# Reading the interface of a minibinder against Lin1233

The target is the Lin1233 protein, or possibly one domain of it. The binding site is built mainly from strands and loops, with aromatic side chains near its middle and polar and charged ones around them. The binder is a 65-residue miniprotein with two helices.

Target sequence: MWPNQMLEMLRNKHHTSDPFELCEILNIIVTPWNLANDTNGFYKYVRRNRFIFYNSNLSDYQVKYVVAHELGHAVLHTRLNATFTKSIHWSNLSKIEVEAHQFAVNLLLSEIELDKFETKRDICLFSGIPIEMERFINL

Starting binder: NDEESEEDEKKRIKAIKKLLKKYWKKSDKLIKSGKLSSELKRELSIKNVDSVLEKIFEILGIEDQ

All structures and changes in binding here come from computation, not experiment. Each variant is compared with the template, meaning the best design so far. Replacements are always in the binder, and target residues are identified as such.

## p.Ile13Met, p.Leu20Tyr, p.Phe57Leu and p.Asp64Thr

In helix 1, Ile13 lies against target Asn27 and Ile29, and Leu20 against target Trp33, Phe51 and Phe53. Phe57 in helix 2 covers target Val46, Arg47 and Phe51, while Asp64 in the tail meets that same arginine.

The variant ranks far worse, and no reliable bound arrangement emerges. Reshaping three hydrophobic contacts at once may spoil the fit, but no single replacement can be blamed.

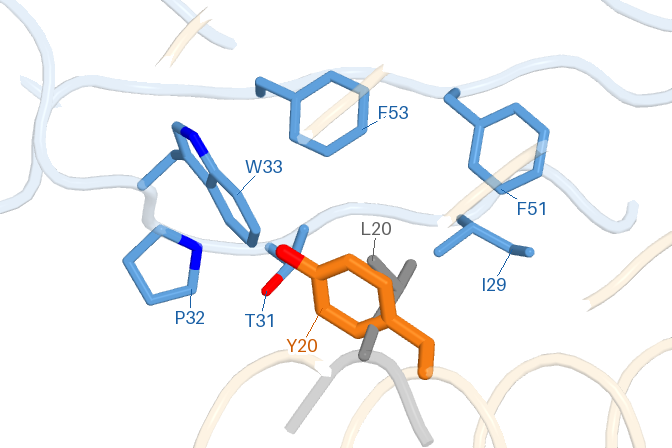
Close-up of p.Leu20Tyr near target Trp33, Phe51 and Phe53, with the old side chain gray, the new one orange and target residues blue. Only one of the repeated predictions is pictured each time, with dashes for its possible hydrogen bonds; the description keeps to bonds found in a majority of the models.

## p.Ser38Glu

Ser38 in helix 2 has no lasting contact with the target. Glutamate is predicted to be tolerated. It finds no steady partner either, which probably explains why the added charge matters so little.

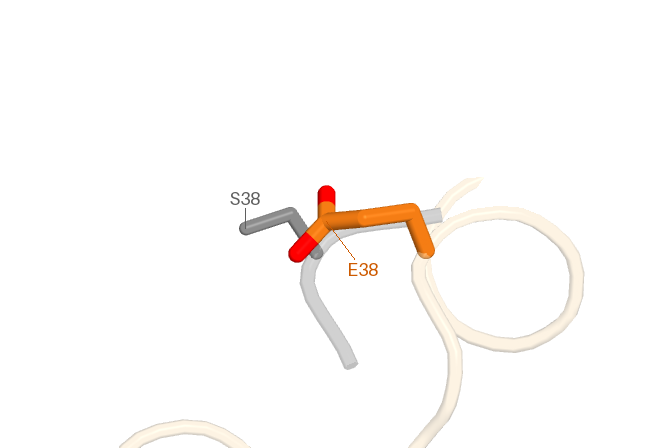
Close-up of p.Ser38Glu, with no target residue near enough to draw.

## p.Tyr23Asn, p.Arg42Met, p.Glu54Leu and p.Phe57Tyr

Tyr23 grazes target Trp33. Arg42 touches target Ala36 and forms a salt bridge with target Asp38, Glu54 pairs with target Arg47, and Phe57 covers target Val46, Arg47 and Phe51.

Together, these replacements are predicted to impair binding. Asn23 rests on target Trp33, and Tyr57 adds hydrogen bonds to target Asn49 and the Val46 backbone. However, both salt bridges disappear, and Leu20 loses target Phe53. Those losses plausibly outweigh the gains.

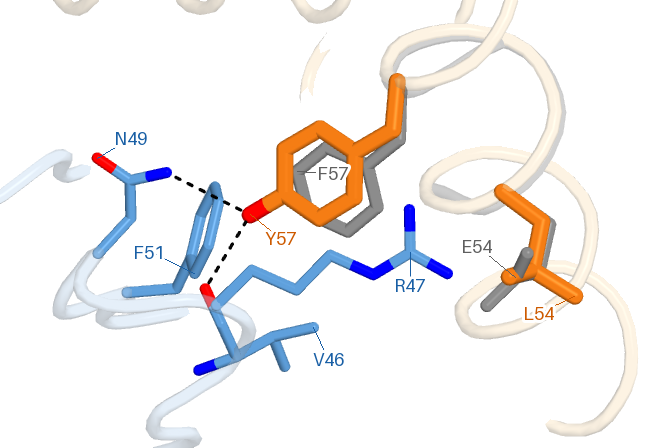
Close-up of p.Phe57Tyr and p.Glu54Leu with target Val46, Arg47, Asn49 and Phe51.

## p.Asp28Thr

Asp28, in the loop between the helices, only brushes target Asn34. The variant ranks better and becomes the template.

Thr28 has no steady target contact, but Arg42 now lies against target Asp38, and binder Asn48 hydrogen-bonds to target Trp33. The predicted benefit may therefore be indirect, perhaps through a loop shape that seats helix 2 differently.

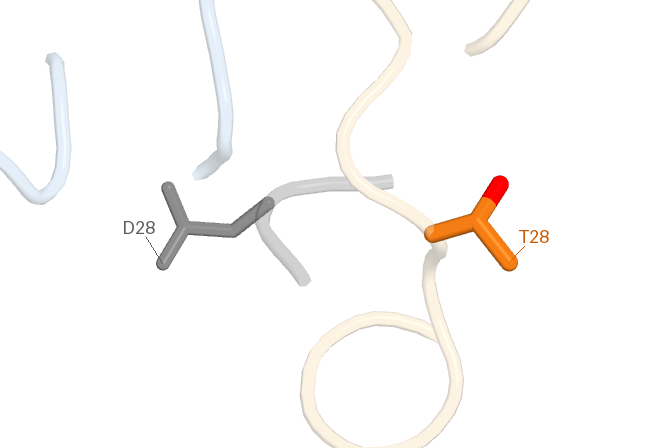
Close-up of p.Asp28Thr, with the old binder superimposed on the new pose and no target residue within drawing range.

## p.Leu20Lys

Leu20 sits against the aromatic cluster of target Trp33, Phe51 and Phe53. With lysine here, the design ranks far lower.

Lys20 contacts and hydrogen-bonds to target Thr31 instead of the three rings. Lys10 also loses target Asn27, and Trp24 loses target Ser56. Burying a charge among aromatics is usually costly, and one hydrogen bond seems poor compensation for leaving them uncovered.

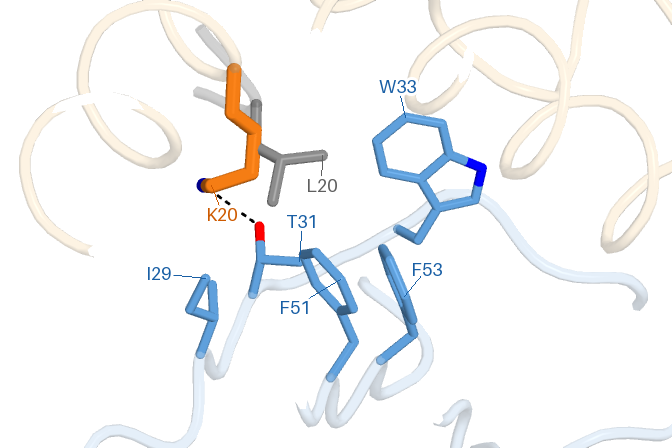
Close-up of p.Leu20Lys with target Ile29, Thr31, Trp33, Phe51 and Phe53.

## p.Ile46Phe

Ile46 in helix 2 leans on target Phe42. The ranking is essentially unchanged. Phe46 makes no persistent contact, and Thr28 gains a hydrogen bond to target Asn34 while Lys10 and Arg42 lose contacts. The original isoleucine contact appears dispensable.

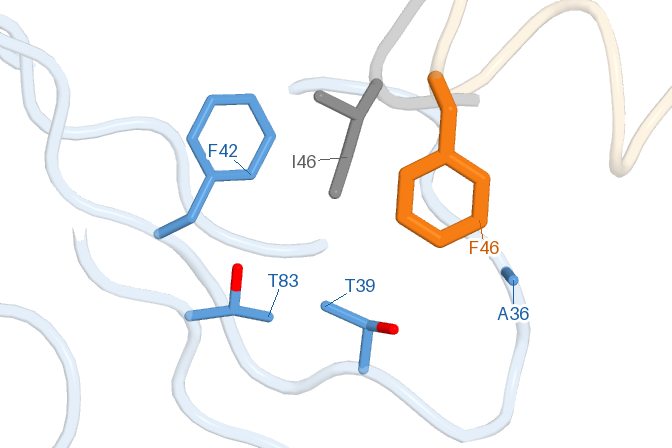
Close-up of p.Ile46Phe with target Ala36, Thr39, Phe42 and Thr83.

## p.Leu53Val

Leu53 in helix 2 reaches target Lys44, Phe51 and Phe53. Shortening it is predicted to be harmless, although Val53 keeps only target Phe51. A smaller side chain that stays hydrophobic may be enough here.

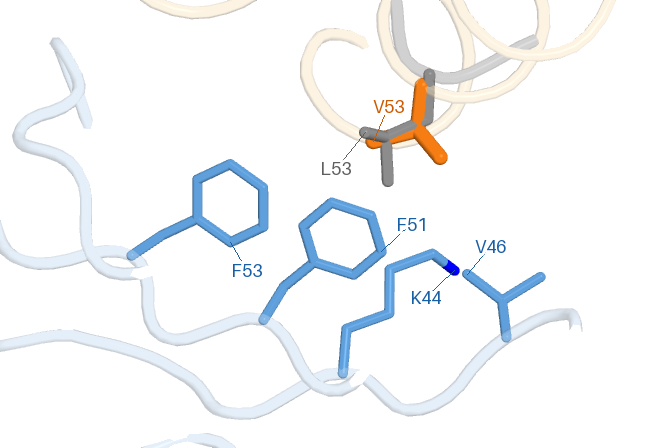
Close-up of p.Leu53Val with target Lys44, Val46, Phe51 and Phe53.

## p.Lys41Ile

Lys41 in helix 2 makes glancing contact with target Ala36. This variant ranks level with the template.

Ile41 just skims target Asn34, which gains contacts from Trp24, Thr28 and Arg42. Meanwhile, Arg42 loses its salt bridge to target Asp38. The rearrangement looks like an even trade.

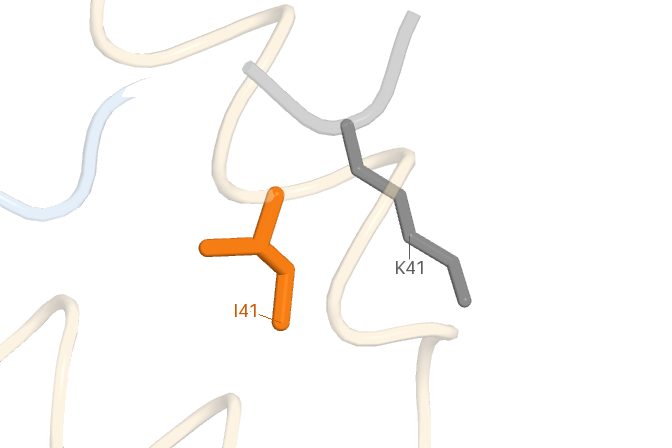
Close-up of p.Lys41Ile, with the old binder overlaid on the new pose and no target residue close enough to show.

## p.Glu9Val, p.Ile31Leu, p.Ile46Val and p.Glu54Phe

Glu9 hydrogen-bonds to target Asn27, loop residue Ile31 touches target Ala36, Ile46 meets target Phe42, and Glu54 pairs with target Arg47. The combination is predicted to be tolerated.

Val9 still touches target Asn27, Leu31 meets target Asn34, Val46 loses contact, and Phe54 only grazes the arginine. Unless gains elsewhere mask its loss, the Glu54 salt bridge is not essential, so it probably does not explain the earlier setback involving p.Glu54Leu by itself.

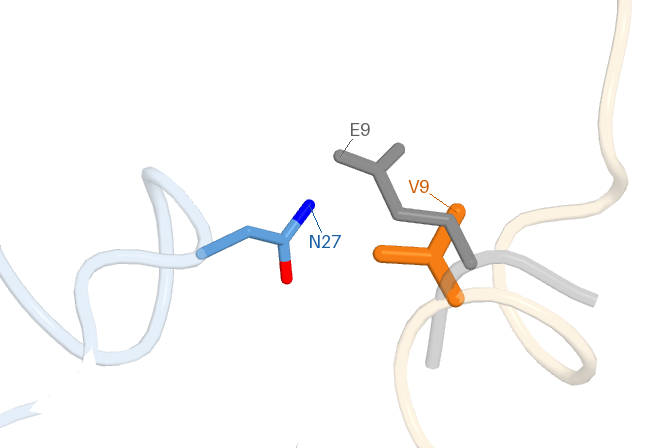
Close-up of p.Glu9Val beside target Asn27.

## p.Ile62Asp

Ile62 in the tail rests against target Arg47 and hydrogen-bonds to it through the backbone. Aspartate is predicted to be damaging.

Asp62 has no steady target contact, and the Glu54 salt bridge and Glu9 hydrogen bond also vanish. An acid near arginine might seem attractive, but the nonpolar side chain probably helps hold the tail where its backbone can bond.

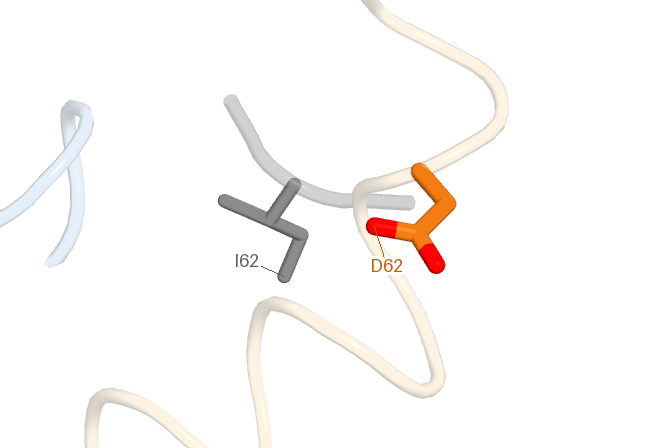
Close-up of p.Ile62Asp, with the old binder aligned to the new pose and no target residue near enough to appear.

## p.Ile59Lys

Ile59, late in helix 2, makes no regular contact with the target. Lysine leaves the ranking about where it was. It also stays clear of the target, so the interface is probably indifferent to this charge.

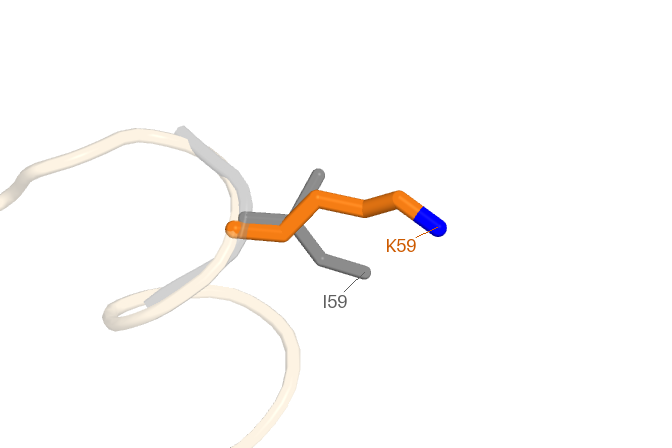
Close-up of p.Ile59Lys, with no target residue in drawing range.

## p.Glu9Asn, p.Ser45Asp, p.Val49Ile and p.Phe57Gln

Glu9 bonds to target Asn27, and Ser45 touches target Leu35 and bonds to the target's Ala36 backbone. Val49 sits among target Trp33, Phe42 and Phe53, and Phe57 covers target Val46, Arg47 and Phe51. The variant ranks lower.

Asp45 and Ile49 preserve their contacts, but Asn9 hardly reaches its partner, Gln57 loses target Phe51, and binder Asn48 loses its bond to target Trp33. Removing the Phe57 ring is a plausible cause, though it is not isolated here.

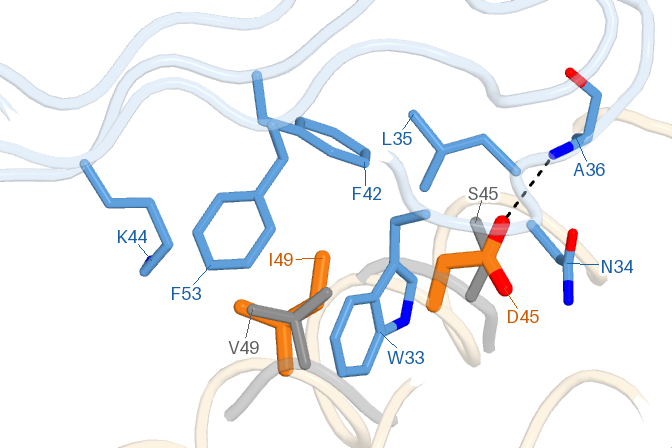
Close-up of p.Val49Ile and p.Ser45Asp with target Trp33, Leu35, Ala36, Phe42 and Phe53.

## p.Lys10Ala

Lys10 in helix 1 hydrogen-bonds to target Asn27 and the target's Glu24 backbone. Trimming it to alanine is predicted to be harmless, even though both bonds go. Such bonds often add little because water can satisfy the same groups.

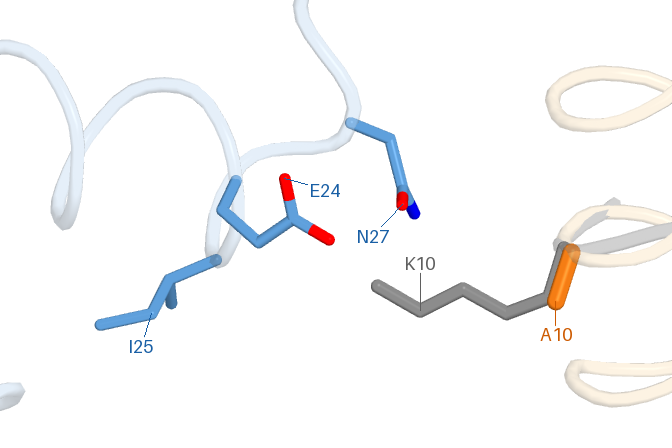
Close-up of p.Lys10Ala with target Glu24, Ile25 and Asn27.

## p.Lys10Arg

Arginine retains the charge of Lys10, the residue bonded to target Glu24 and Asn27. The design ranks neither higher nor lower. Arg10 holds no steady contact, supporting the idea that this position contributes little.

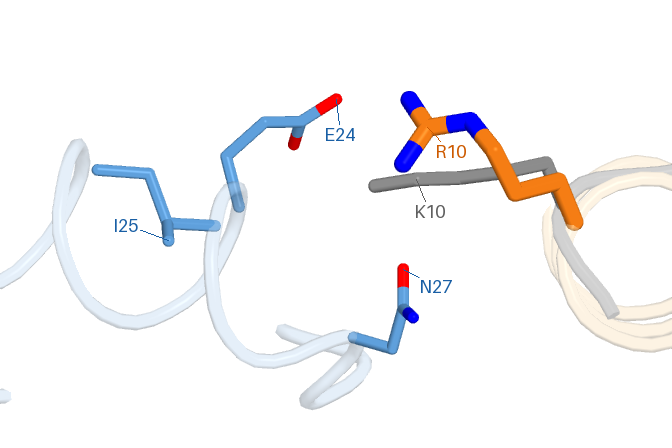
Close-up of p.Lys10Arg with target Glu24, Ile25 and Asn27.

## p.Arg12Lys, p.Ile16Pro, p.Ser45Arg and p.Leu53Pro

Arg12 hydrogen-bonds to target Asn49, and Ile16 lies on target Ile29 and Phe51. Ser45 meets target Leu35 and Ala36, while Leu53 reaches target Lys44, Phe51 and Phe53.

This set is predicted to be severely damaging, and the binder cannot be placed with confidence. Proline lacks the backbone NH that a helix needs, so one in each helix is the likeliest cause, though the other replacements may contribute.

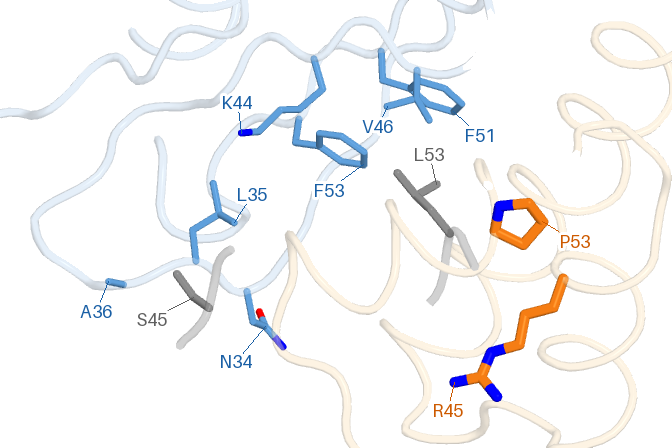
Close-up of p.Leu53Pro and p.Ser45Arg with target Leu35, Ala36, Lys44, Phe51 and Phe53.

## p.Ser45Tyr

Ser45 touches target Leu35 and bonds to the target's Ala36 backbone. The much larger tyrosine is predicted to be tolerated.

Tyr45 spreads across target Asn34, Leu35 and Ala36, but the backbone bond is lost, as is the contact between Ile46 and target Phe42. The extra surface may simply offset these losses.

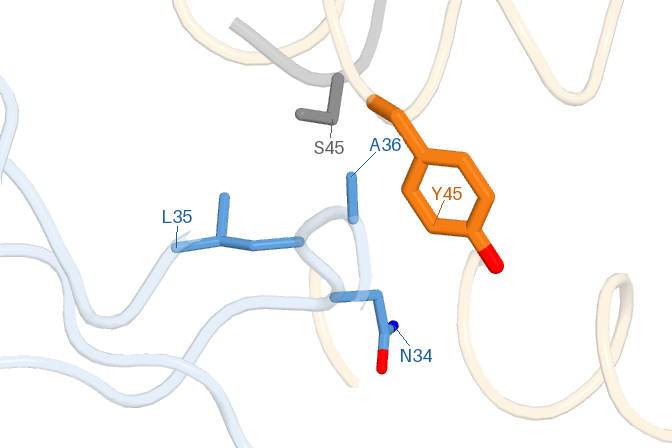
Close-up of p.Ser45Tyr with target Asn34, Leu35 and Ala36.

## p.Glu9Thr, p.Trp24Phe, p.Ser38Glu and p.Gln65Asp

Glu9 bonds to target Asn27, and Trp24 in helix 1 lies against target Pro32, Trp33 and Ser56. In this template, Ser38 brushes target Asp38, and the terminal Gln65 brushes target Arg48. The variant ranks higher, and all four replacements enter the template.

Thr9 keeps contact without the hydrogen bond, and Phe24 adds target Asn34 to its partners. Glu38 bonds to the backbone of target Asn37 and Asp38, despite the nearby like charge, and Asp65 forms a salt bridge with target Arg48. Any of these could help. Even p.Ser38Glu, neutral alone in the starting design, now makes contacts it lacked there.

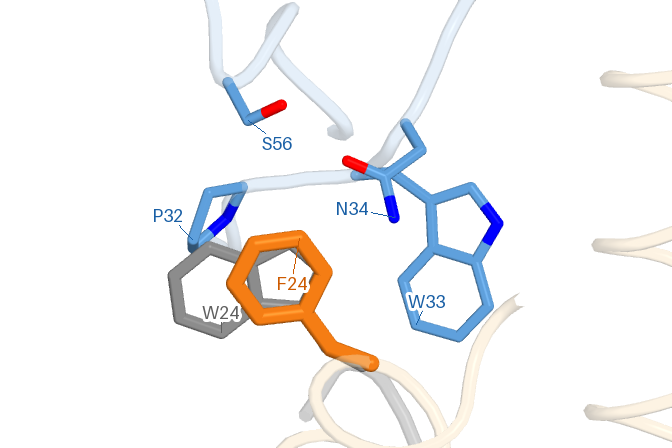
Close-up of p.Trp24Phe with target Pro32, Trp33, Asn34 and Ser56.

## p.Asp64Pro

Asp64 lies against target Arg47. With proline, the ranking holds steady and the contact remains. This position is outside the helices, which probably makes the constrained backbone easy to accommodate.

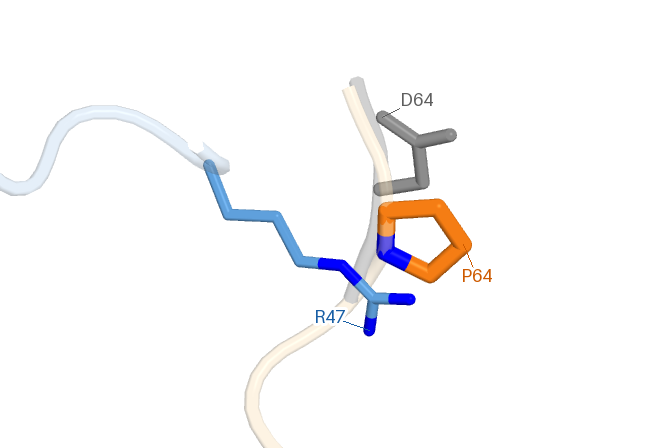
Close-up of p.Asp64Pro beside target Arg47.

## p.Lys29Asn

Lys29 in the connecting loop grazes target Asn34. Asparagine is predicted to make no real difference. It has no steady contact, and Glu38 loses its bond to the target's Asp38 backbone, suggesting that neither interaction matters much.

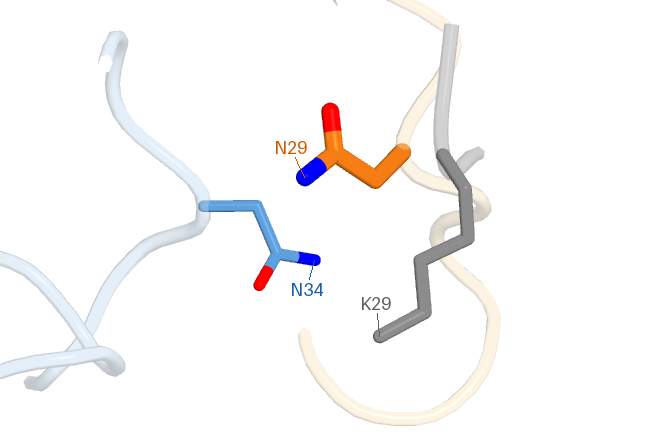
Close-up of p.Lys29Asn near target Asn34.

## The resulting design and the target's preferences

The best design carries p.Glu9Thr, p.Trp24Phe, p.Asp28Thr, p.Ser38Glu and p.Gln65Asp. It ranks better than the start, and its interface is predicted with confidence.

Final binder: NDEESEEDTKKRIKAIKKLLKKYFKKSTKLIKSGKLSEELKRELSIKNVDSVLEKIFEILGIEDD

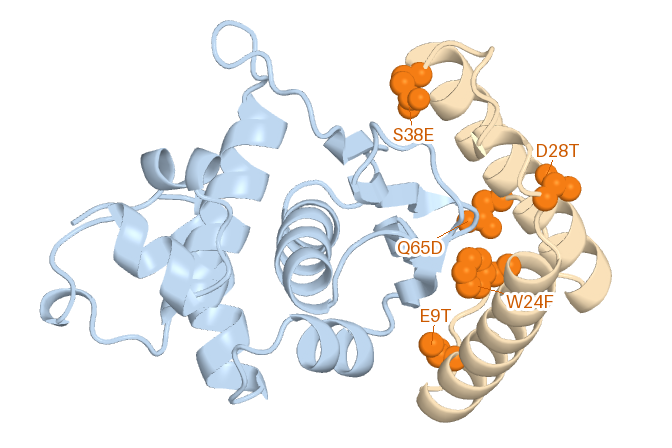
The final complex, with the target pale blue, the binder pale orange and side chains that differ from the start as orange spheres.

The predictions favor hydrophobic cover over target Ile29, Trp33, Phe42, Phe51 and Phe53. Binder Ile13, Ile16, Leu20, Phe24, Val49, Val52, Leu53 and Phe57 provide it, with the clearest evidence for Leu20. Position 53 also accepts valine. Every variant replacing Phe57 ranks lower, though always alongside other replacements.

Around this core, the modelled interface pairs binder Lys17 and Arg42 with target Glu24 and Asp38, and binder Asp50, Glu54 and Asp65 with target Lys44, Arg47 and Arg48. Some of these salt bridges appear expendable. The predictions also favor isoleucine over aspartate at binder position 62 and threonine over aspartate at 28, while positions 10, 29, 41, 45, 46, 59 and 64 leave room for change. They argue against a charge on the aromatic cluster, an acid in place of Ile62 and, most likely, proline inside either helix.